Mutations in an antibody Fv modeled against a Paenibacillus antitoxin-domain protein

The surface covered by the antibody consists of several helical segments and the short C-terminal tail of the target sequence. The target is an antitoxin Xre/MbcA/ParS-like toxin-binding domain-containing protein from Paenibacillus, possibly represented here by a single domain. All structures are computed, so every effect on binding is a prediction and not a measurement.

Target sequence: MELDVFLKAYKEENWKDYLEFCRGANVDYKTQLGEITLPEDIAVVLCYRFGENEATKWLHKQVPALGNIQPKELLSNERGQNILRAVLMRLPD

Starting Fv: VH: QVQLVESGGGVVQPGRSLRLSCAASGFTFSFKVMHWVRQAPGKGLEWVAIIRFRRGRKYYADSVKGRFTISRDNSKNTLHLQMNSLRAEDTAIYYCARDTFIPLEYDYYYVIDVWGQGTTVTVSS VL: QSVLTQPPSVSEAPRQRVTISCSGSSSNIRGYYINWYQQFPGKAPKLLIYYNDKRPSGVSDRFSGSKSGTSASLAISGLQSEDEAYYYCAARKRFRFEVVFGGGTKLTVL

This is the structural model for those sequences.
């Protein structure tokens, strides 16, 4: 379904460019949000987009664009992490 | 019908302030990124500022940083531009503009798709 | 600093075809999306072409856009007197807030 579309859309050069943009905003971030441990690059972008509190909430929501799974479920392996990276680049604002 | 209507322009002396407003209708204002873009007499278009909607992040052209503040009031469907320390080079028609997110299968982009008719600011001695 | 260069003016006879170029100066527009806007005197700009070559609903297929390497073009076929206007290219990059406008091109239909 839709998850494979995100993986096909994922391009590492686009992620690196987006990450650089997000780092430029100098927004505070944490790699540990409650019980969830994030790769640093994902933590930077997630906190840029949502802030720490809303990022934690979003990671636990059943997100329709993801087939109603919780985004935290994608963190268990590199494939899932790349799907999450692609999703973060494609959400409105 | 989607509509943006600017107001608040006028003639002011250098160093003074003006506040522009933009009334939005015909769409869900709170889910749209918004811009101000200006056009000096006889000149081209110049991007001025953007305000996003999720976290309300604001970005400005270097020429106005520190002097102008973009803001929005989602309860009234209005966009604002507070212009302080006005200079002669700020003389322009100021347009309110809507930025729309367009998803594609393997890509996405933002595009300014709707403009207001503008409000004129003249800064002169 | 990156700027978008457009010819200041172009002219062509009715029913003919004209192209308006848009190029980065010393930097390229690779990685950018190009939009085109039409502006009649005294009026607000109107979106004409987006994402390099796509037309919004309601825009005539006489208008087409293209992008190649370091430049982009707007083509207008079957020119009509109603096409006399200023035309602006605008560059957007993924994940960036600023919009870079070209200087504009005045089209005259003679």
């Amino acid at each position: 379904m839709e998850l494979d579309v995100f993986l096909k859309a994922y391009k590492e050069e686009n992620w690196k460019d987006y990450l650089e943009f997000c780092r430029g905003a100098n927004v505070d971030y944490k790699t540990q949000l409650g019980e969830i441990t994030l790769p640093e690059d994902i933590a930077v972008v997630l906190c840029y987009r949502f802030g720490e509190n809303e990022a934690t909430k979003w990671l636990h929501k059943q997100v329709p664009a993801l087939g109603n799974i919780q985004p935290k479920e994608l963190l268990s392996n590199e494939r899932g992490q790349n799907i999450l990276r692609a999703v973060l680049m494609r959400l409105p604002d | 019908q989607v509509q943006l209507v600017e107001s608040g322009g006028g003639v002011v002396q250098p160093g003074r302030s003006l506040r522009l407003s933009c009334a939005a209708s015909g769409f869900t204002f709170s889910f749209k990124v918004m811009h101000w873009v200006r056009q000096a007499p006889g000149k081209g278009l110049e991007w001025v500022a953007i305000i996003r909607f999720r976290r309300g992040r604001k970005y400005y052209a270097d020429s106005v940083k520190g002097r102008f503040t973009i803001s929005r009031d989602n309860s009234k469907n209005t966009l604002h531009l507070q212009m302080n320390s006005l200079r002669a080079e700020d003389t322009a028609i100021y347009y309110c503009a809507r930025d729309t997110f367009i998803p594609l299968e393997y890509d996405y982009y933002y595009v300014i798709d709707v403009w207001g008719q503008g409000t004129t600011v003249t800064v002169s001695s | 600093q990156s700027v978008l260069t457009q010819p200041p003016s172009v002219s062509e006879a009715p029913r003919q075809r004209v192209t308006i170029s848009c190029s980065g100066s010393s930097s390229n527009i690779r990685g950018y999306y190009i939009n085109w806007y039409q502006q009649f005197p005294g009026k607000a700009p109107k979106l004409l072409i987006y994402y390099n070559d796509k037309r919004p609903s309601g825009v005539s297929d006489r208008f087409s856009g293209s992008k190649s390497g370091t430049s982009a073009s707007l083509a207008i076929s079957g020119l009509q007197s109603e096409d006399e206007a200023y035309y602006y290219c605008a560059a957007r990059k993924r994940f960036r807030f600023e919009v870079v406008f070209g200087g504009g091109t005045k089209l005259t239909v003679l």

Residues are numbered sequentially along each chain, not by an antibody scheme. Initially, heavy-chain CDR-H2 covers target Y48, R49, F50, P92 and D93. CDR-H3 lies along target M89 to D93 and reaches K8 and A9, while light-chain CDR-L3 meets target N14, D17, Y18, F21 and M89. Each step mutates the baseline, the best design so far, and is compared with it.

Step 1 combines heavy-chain P103Q with light-chain Y33F and gives a better predicted binder. The proline has no steady target contact, whereas the longer, more flexible glutamine rests against target R90. Light-chain residue 33 makes no lasting contact in either form. The glutamine is therefore the likelier contributor, though it is not tested alone. Both mutations enter the baseline.

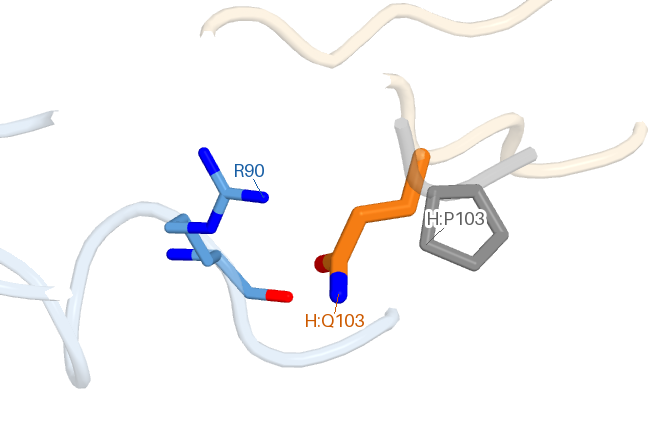
Heavy-chain P103Q beside target R90, with the old side chain in gray, the new one in orange and the target in blue. These views use one predicted model apiece and draw its polar contacts as dashes; the discussion ignores those that don't recur across predictions.

In step 2, heavy-chain F53I, R54K, R55S and R57D make predicted binding much weaker. In the baseline, F53 lies on target P92 and D93, R54 on F50 and D93, and R55 and R57 hydrogen-bond to the backbone of target F50 and Y48, respectively. The variant cannot be placed reliably on the target, so its contacts are unknown. Changing so many contacting residues together may leave CDR-H2 without a hold. The baseline is kept.

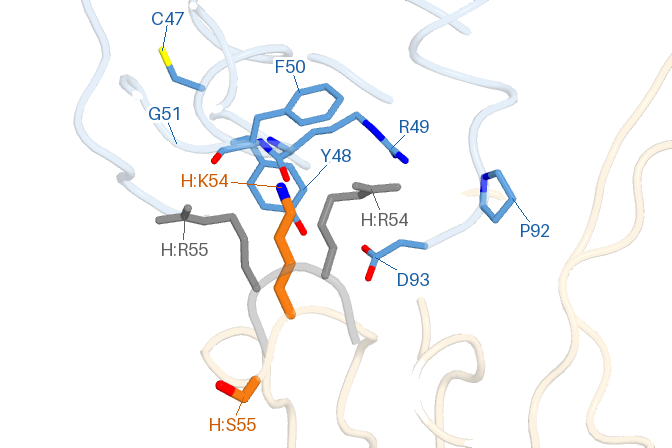
Heavy-chain R54K and R55S, laid onto the earlier pose, near target Y48, R49, F50 and D93.

Step 3, heavy-chain Y108V with Y110R, is expected to help. The smaller V108 keeps the contact with target R90 but gives up M89. Y110 packs on target D93 and hydrogen-bonds to its backbone, while the arginine only grazes it. Heavy-chain Q103 switches from packing on target R90 to bonding with its backbone. A positive charge near the acidic tail may be favorable, but the contacts alone do not explain the gain. Both mutations are carried forward.

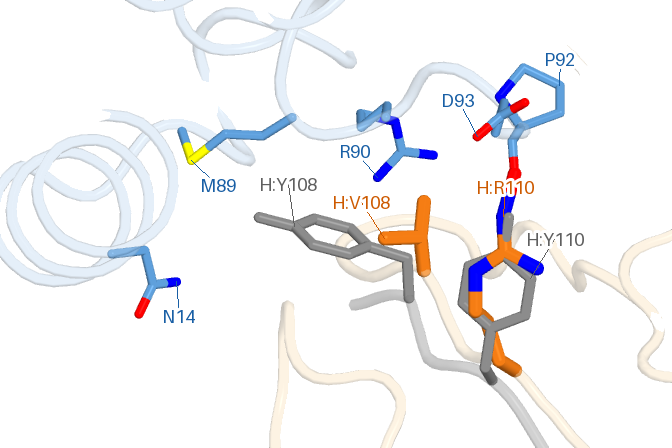
Heavy-chain Y108V and Y110R with target M89, R90, P92 and D93.

Step 4 introduces heavy-chain R55T, Y59F, E105L and R110V, and the result is far inferior by the score. Threonine is too short to reproduce the bond from R55 to the target F50 backbone. F59 packs on target Y48 but lacks the hydroxyl that bonded to it. Positions 105 and 110 lose their faint contacts, and heavy-chain Q103 loses its bond to target R90. The missing hydrogen bonds plausibly account for the decline, and none of the mutations is retained.

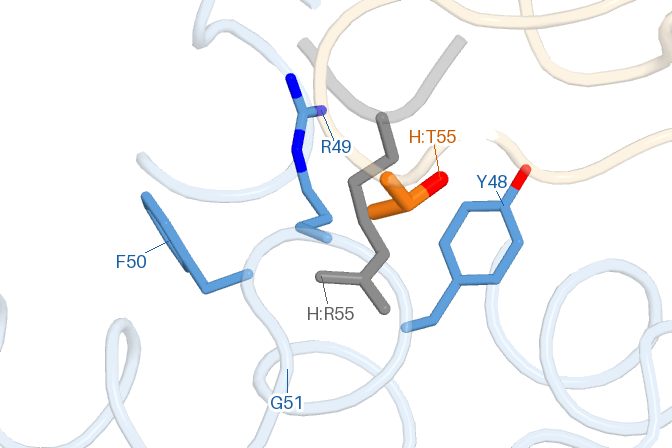
Heavy-chain R55T beside target Y48, R49, F50 and G51.

Heavy-chain R57D and light-chain R94K, in step 5, yield a poorer predicted binder. R57 packs on target Y48 and bonds to its backbone; aspartate still hydrogen-bonds to that residue but no longer packs on it. Heavy-chain R52 and R55 gain contacts with target Y48, and R55 loses its bond to the F50 backbone. Light-chain K94 merely brushes target N14, to which the arginine hydrogen-bonds. Either site could be responsible, and the baseline stands.

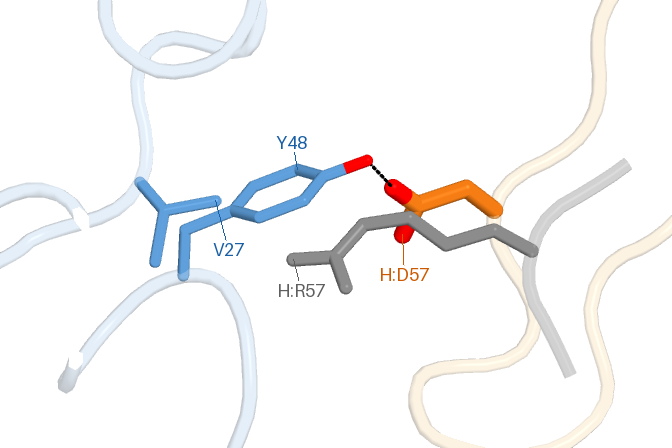
Heavy-chain R57D with target V27 and Y48.

Step 6 pairs heavy-chain Y59W with R110N and is expected to hurt. Tryptophan packs on target F21 in place of the tyrosine's hydrogen bond to Y48. Asparagine removes both the positive charge and the light contact near target D93. The new aromatic contact apparently does not compensate for these changes, and the pair is dropped.

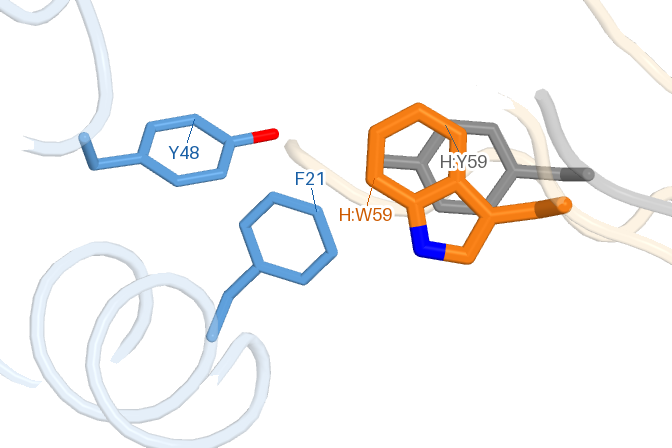
Heavy-chain Y59W with target F21 and Y48.

In step 7, heavy-chain Y59R and F101Y are predicted to be tolerated, scoring about the same as the baseline. R59 loses the bond to target Y48 and finds no other partner. Y101 keeps its ring on target L91 and P92 and bonds to the R90 backbone, while heavy-chain Q103 loses its own bond there. The bond from position 59 thus seems dispensable here, although opposing effects could cancel. The baseline does not change.

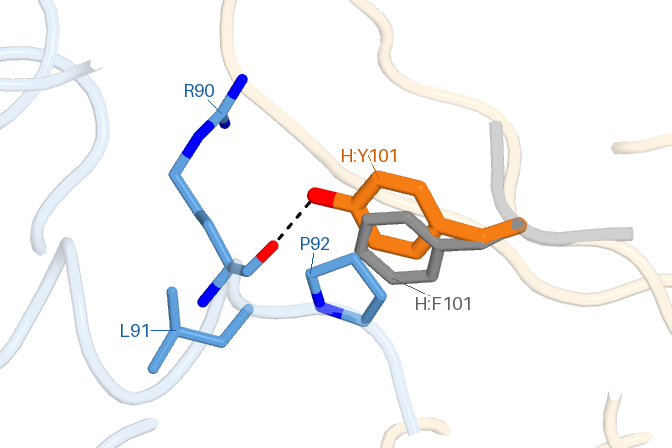
Heavy-chain F101Y against target R90, L91 and P92.

Step 8, comprising heavy-chain R54L, R57V, Q103W and R110F, is predicted to be strongly damaging. All four new side chains pack on the target: L54 on R49 and D93, V57 on A25 and Y48, W103 on R90 and P92, and F110 on D93. However, the hydrogen bonds from positions 54, 57 and 103 disappear. Heavy-chain R55 moves its bond from target F50 to Y48, and light-chain R96 leaves target F21, although light-chain K93 gains a salt bridge to target D17. Added packing seems a poor exchange for so many polar contacts, and the variant is set aside.

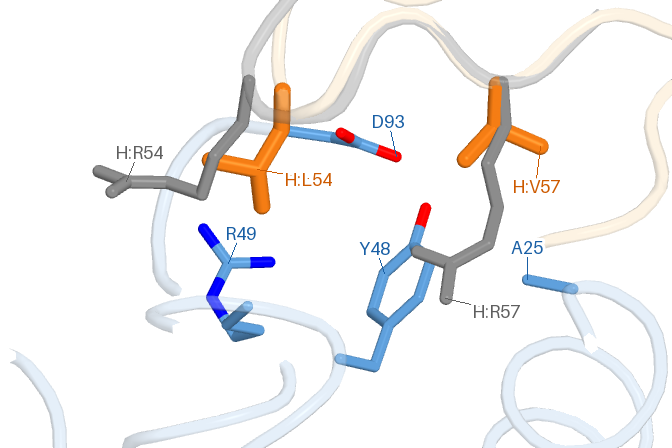
Heavy-chain R54L and R57V near target A25, Y48, R49 and D93, with the old binder laid onto the new pose.

With heavy-chain F53E, R54K, R55K and Y106F in step 9, predicted binding is far weaker. E53 puts a negative charge beside target D93, where the phenylalanine packs in the baseline. Neither lysine keeps a steady contact, which suggests that charge alone does not replace the arginine contacts around target F50. F106 lies on target K8 and A9 just as tyrosine does, so the loss probably arises in CDR-H2. The baseline is retained.

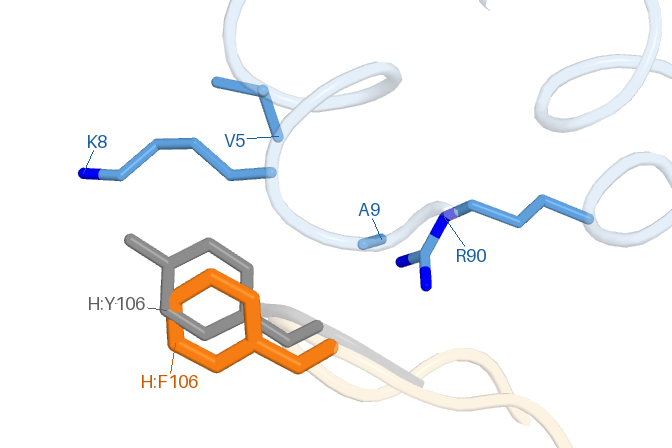
Heavy-chain Y106F with target V5, K8, A9 and R90.

Step 10 brings together heavy-chain R52K, F53D and Y106F and light-chain R94Q, producing a much poorer predicted binder. K52 preserves the salt bridge to target D93 and the bond to Y48, but not the bond to the D93 backbone. Heavy-chain D53 scarcely reaches the tail that the phenylalanine covers. F106 shifts from target K8 and A9 to V5 and R90, and light-chain Q94 still bonds to target N14. Trading a ring for an acid near the acidic tail is a plausible cause, though it is not isolated. Nothing is carried forward.

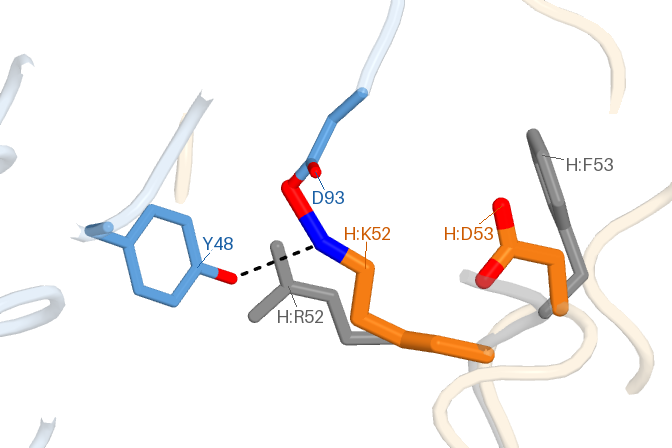
Heavy-chain R52K and F53D near target Y48 and D93, with the old binder laid onto the new pose.

Step 11, heavy-chain F53M, R55Y, Y59H and E105D, is inferior by the score. M53 keeps the packing on target D93 but loses P92 and its hydrogen bond. Y55 maintains the bond to the target F50 backbone and packs on R49, F50 and E54. H59 does not engage target Y48, and position 105 remains marginal. The reduced contact at positions 53 and 59 may outweigh the broader packing of the tyrosine, and the baseline stays.

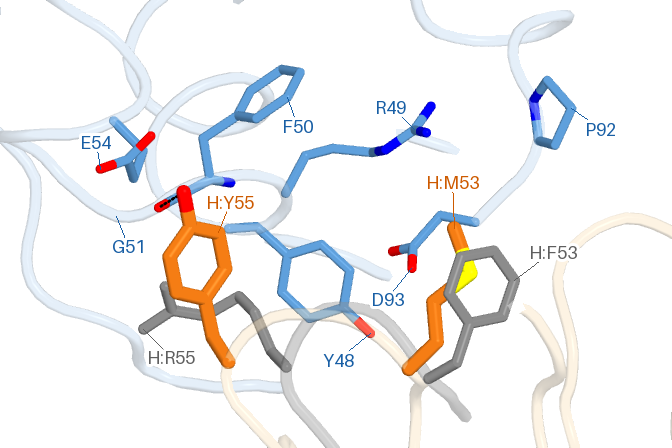
Heavy-chain R55Y and F53M with target R49, F50, E54, P92 and D93.

In step 12, heavy-chain V33S, R52T and R54I and light-chain F97H are predicted to be advantageous. Serine adds a hydrogen bond to the target D93 backbone where valine has no steady contact. T52 gives up the arginine's hydrogen bonds and salt bridge, and with them a positive charge close to target R49. I54 packs on target R49 and D93, replacing the arginine's contact with F50 and its bond to D93. Light-chain H97 stays on target F21. Less repulsion from R49 and the new serine bond may both contribute. All four mutations join the baseline, in which heavy-chain R110 now forms a salt bridge with target D93.

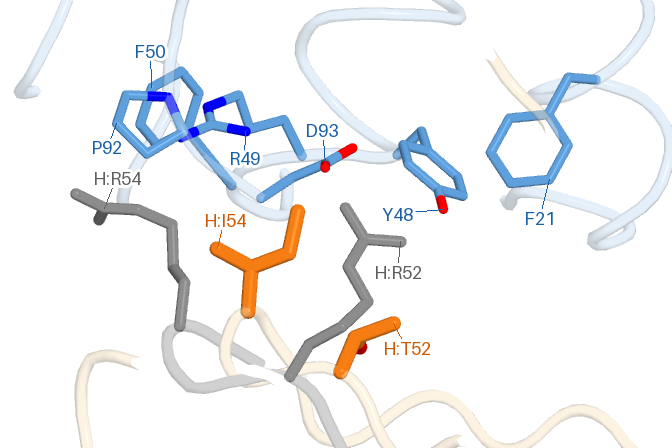
Heavy-chain R54I and R52T with target Y48, R49, F50 and D93.

Step 13, heavy-chain G56N with R110K, leaves predicted binding essentially unchanged. Position 56 has no steady contact before or after. Lysine touches target D93 only lightly, without the arginine's salt bridge, so a nearby positive charge may suffice. The baseline is kept.

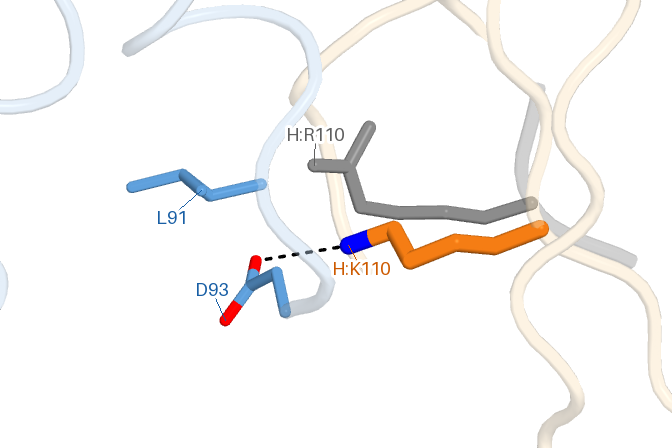
Heavy-chain R110K with target L91 and D93.

Heavy-chain L104V and light-chain R96H make up step 14, and predicted binding is weaker. The backbone hydrogen bond from position 104 to target R90 is lost, perhaps because the branched valine alters the loop. H96 still packs on target F21 but, being shorter and mostly uncharged, forms neither of the arginine's salt bridges to D17 and E20. Either loss could matter, and both mutations are discarded.

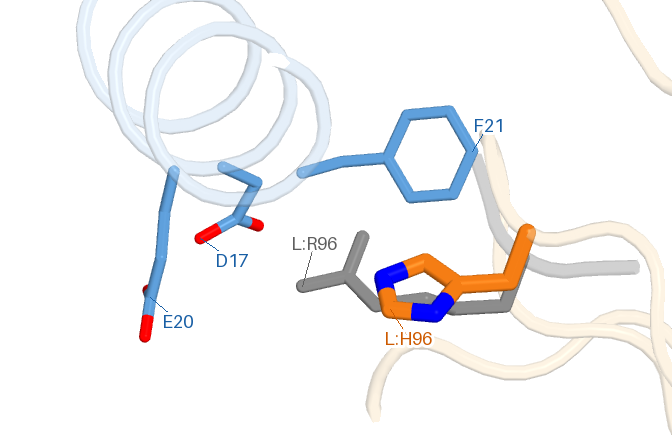
Light-chain R96H with target D17, E20 and F21.

Step 15 applies heavy-chain R55V, L104F, Y106R and D107V and is expected to hurt severely. In the baseline, R55 holds target F50, L104 and D107 make backbone hydrogen bonds with target R90, and Y106 rests on target K8 and A9. No dependable binding pose emerges for the variant. Disturbing two loops together, while adding a positive charge near target K8, may be the reason. The baseline remains.

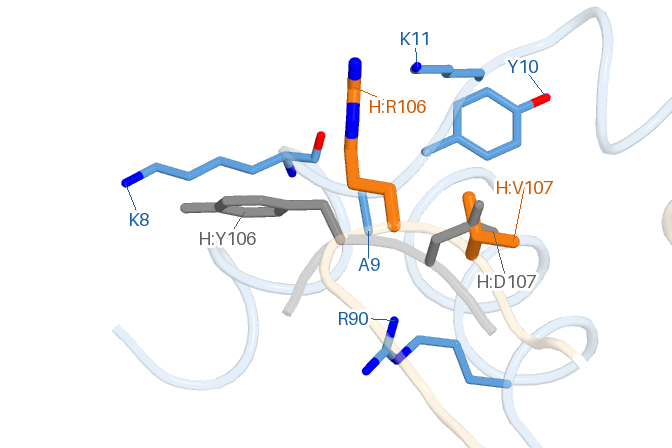
Heavy-chain Y106R and D107V, laid onto the earlier pose, near target K8, A9 and R90.

In step 16, heavy-chain S33H and I54W give a far poorer predicted binder. Histidine packs on target D93 but loses the serine's bond to its backbone. Tryptophan stays on D93 and exchanges packing on target R49 for a bond to its backbone. Heavy-chain F101 and Q103 both lose contact with target R90, and light-chain F95 leaves target D17. These wider losses suggest that the bulkier pair disturbs the fit around the tail, and it is not adopted.

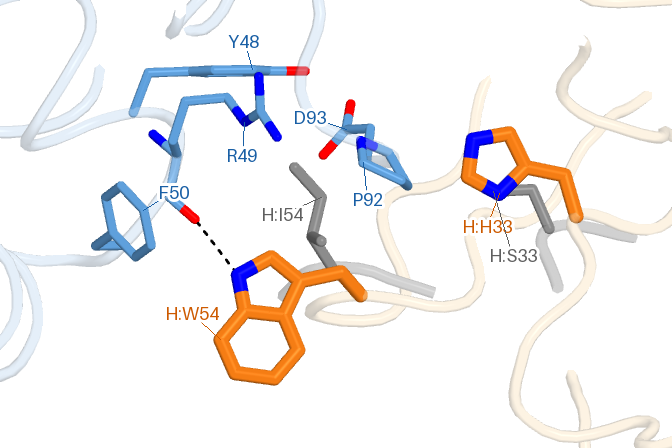
Heavy-chain I54W and S33H with target R49, F50, P92 and D93.

The best design is the baseline from step 12, which carries heavy-chain V33S, R52T, R54I, P103Q, Y108V and Y110R and light-chain Y33F and F97H. It is a far better predicted binder than the starting Fv, and its interface is modeled with confidence.

Final Fv: VH: QVQLVESGGGVVQPGRSLRLSCAASGFTFSFKSMHWVRQAPGKGLEWVAIITFIRGRKYYADSVKGRFTISRDNSKNTLHLQMNSLRAEDTAIYYCARDTFIQLEYDVYRVIDVWGQGTTVTVSS VL: QSVLTQPPSVSEAPRQRVTISCSGSSSNIRGYFINWYQQFPGKAPKLLIYYNDKRPSGVSDRFSGSKSGTSASLAISGLQSEDEAYYYCAARKRFRHEVVFGGGTKLTVL

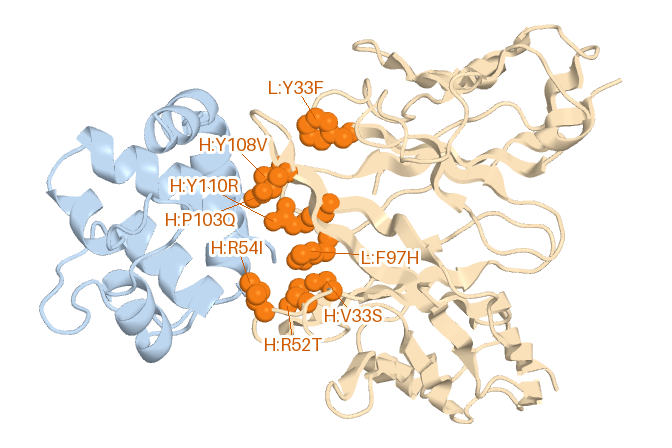
The final complex, with the target in pale blue, the binder in pale orange and side chains that differ from the start as orange spheres.

Because mutations come in groups, preferences at single positions remain inferences. Around target P92 and D93, the predictions favor a small hydrogen-bonding residue at heavy-chain 33, phenylalanine at 53 and arginine or lysine at 110. Near target Y48 to F50, they favor threonine at heavy-chain 52 and isoleucine at 54, while keeping the arginines at 55 and 57 that reach the target backbone. Along target R90 to P92, they favor an aromatic ring at heavy-chain 101 and hydrogen bonds from Q103, L104 and D107, with heavy-chain Y106 covering target K8 and A9. Light-chain R94 and F95 cover target N14, and light-chain R96 complements the acidic target D17 and E20. The predictions disfavor acids at heavy-chain 53, bulky residues at heavy-chain 33 and 54 together, and wholesale exchange of hydrogen-bonding side chains for nonpolar ones.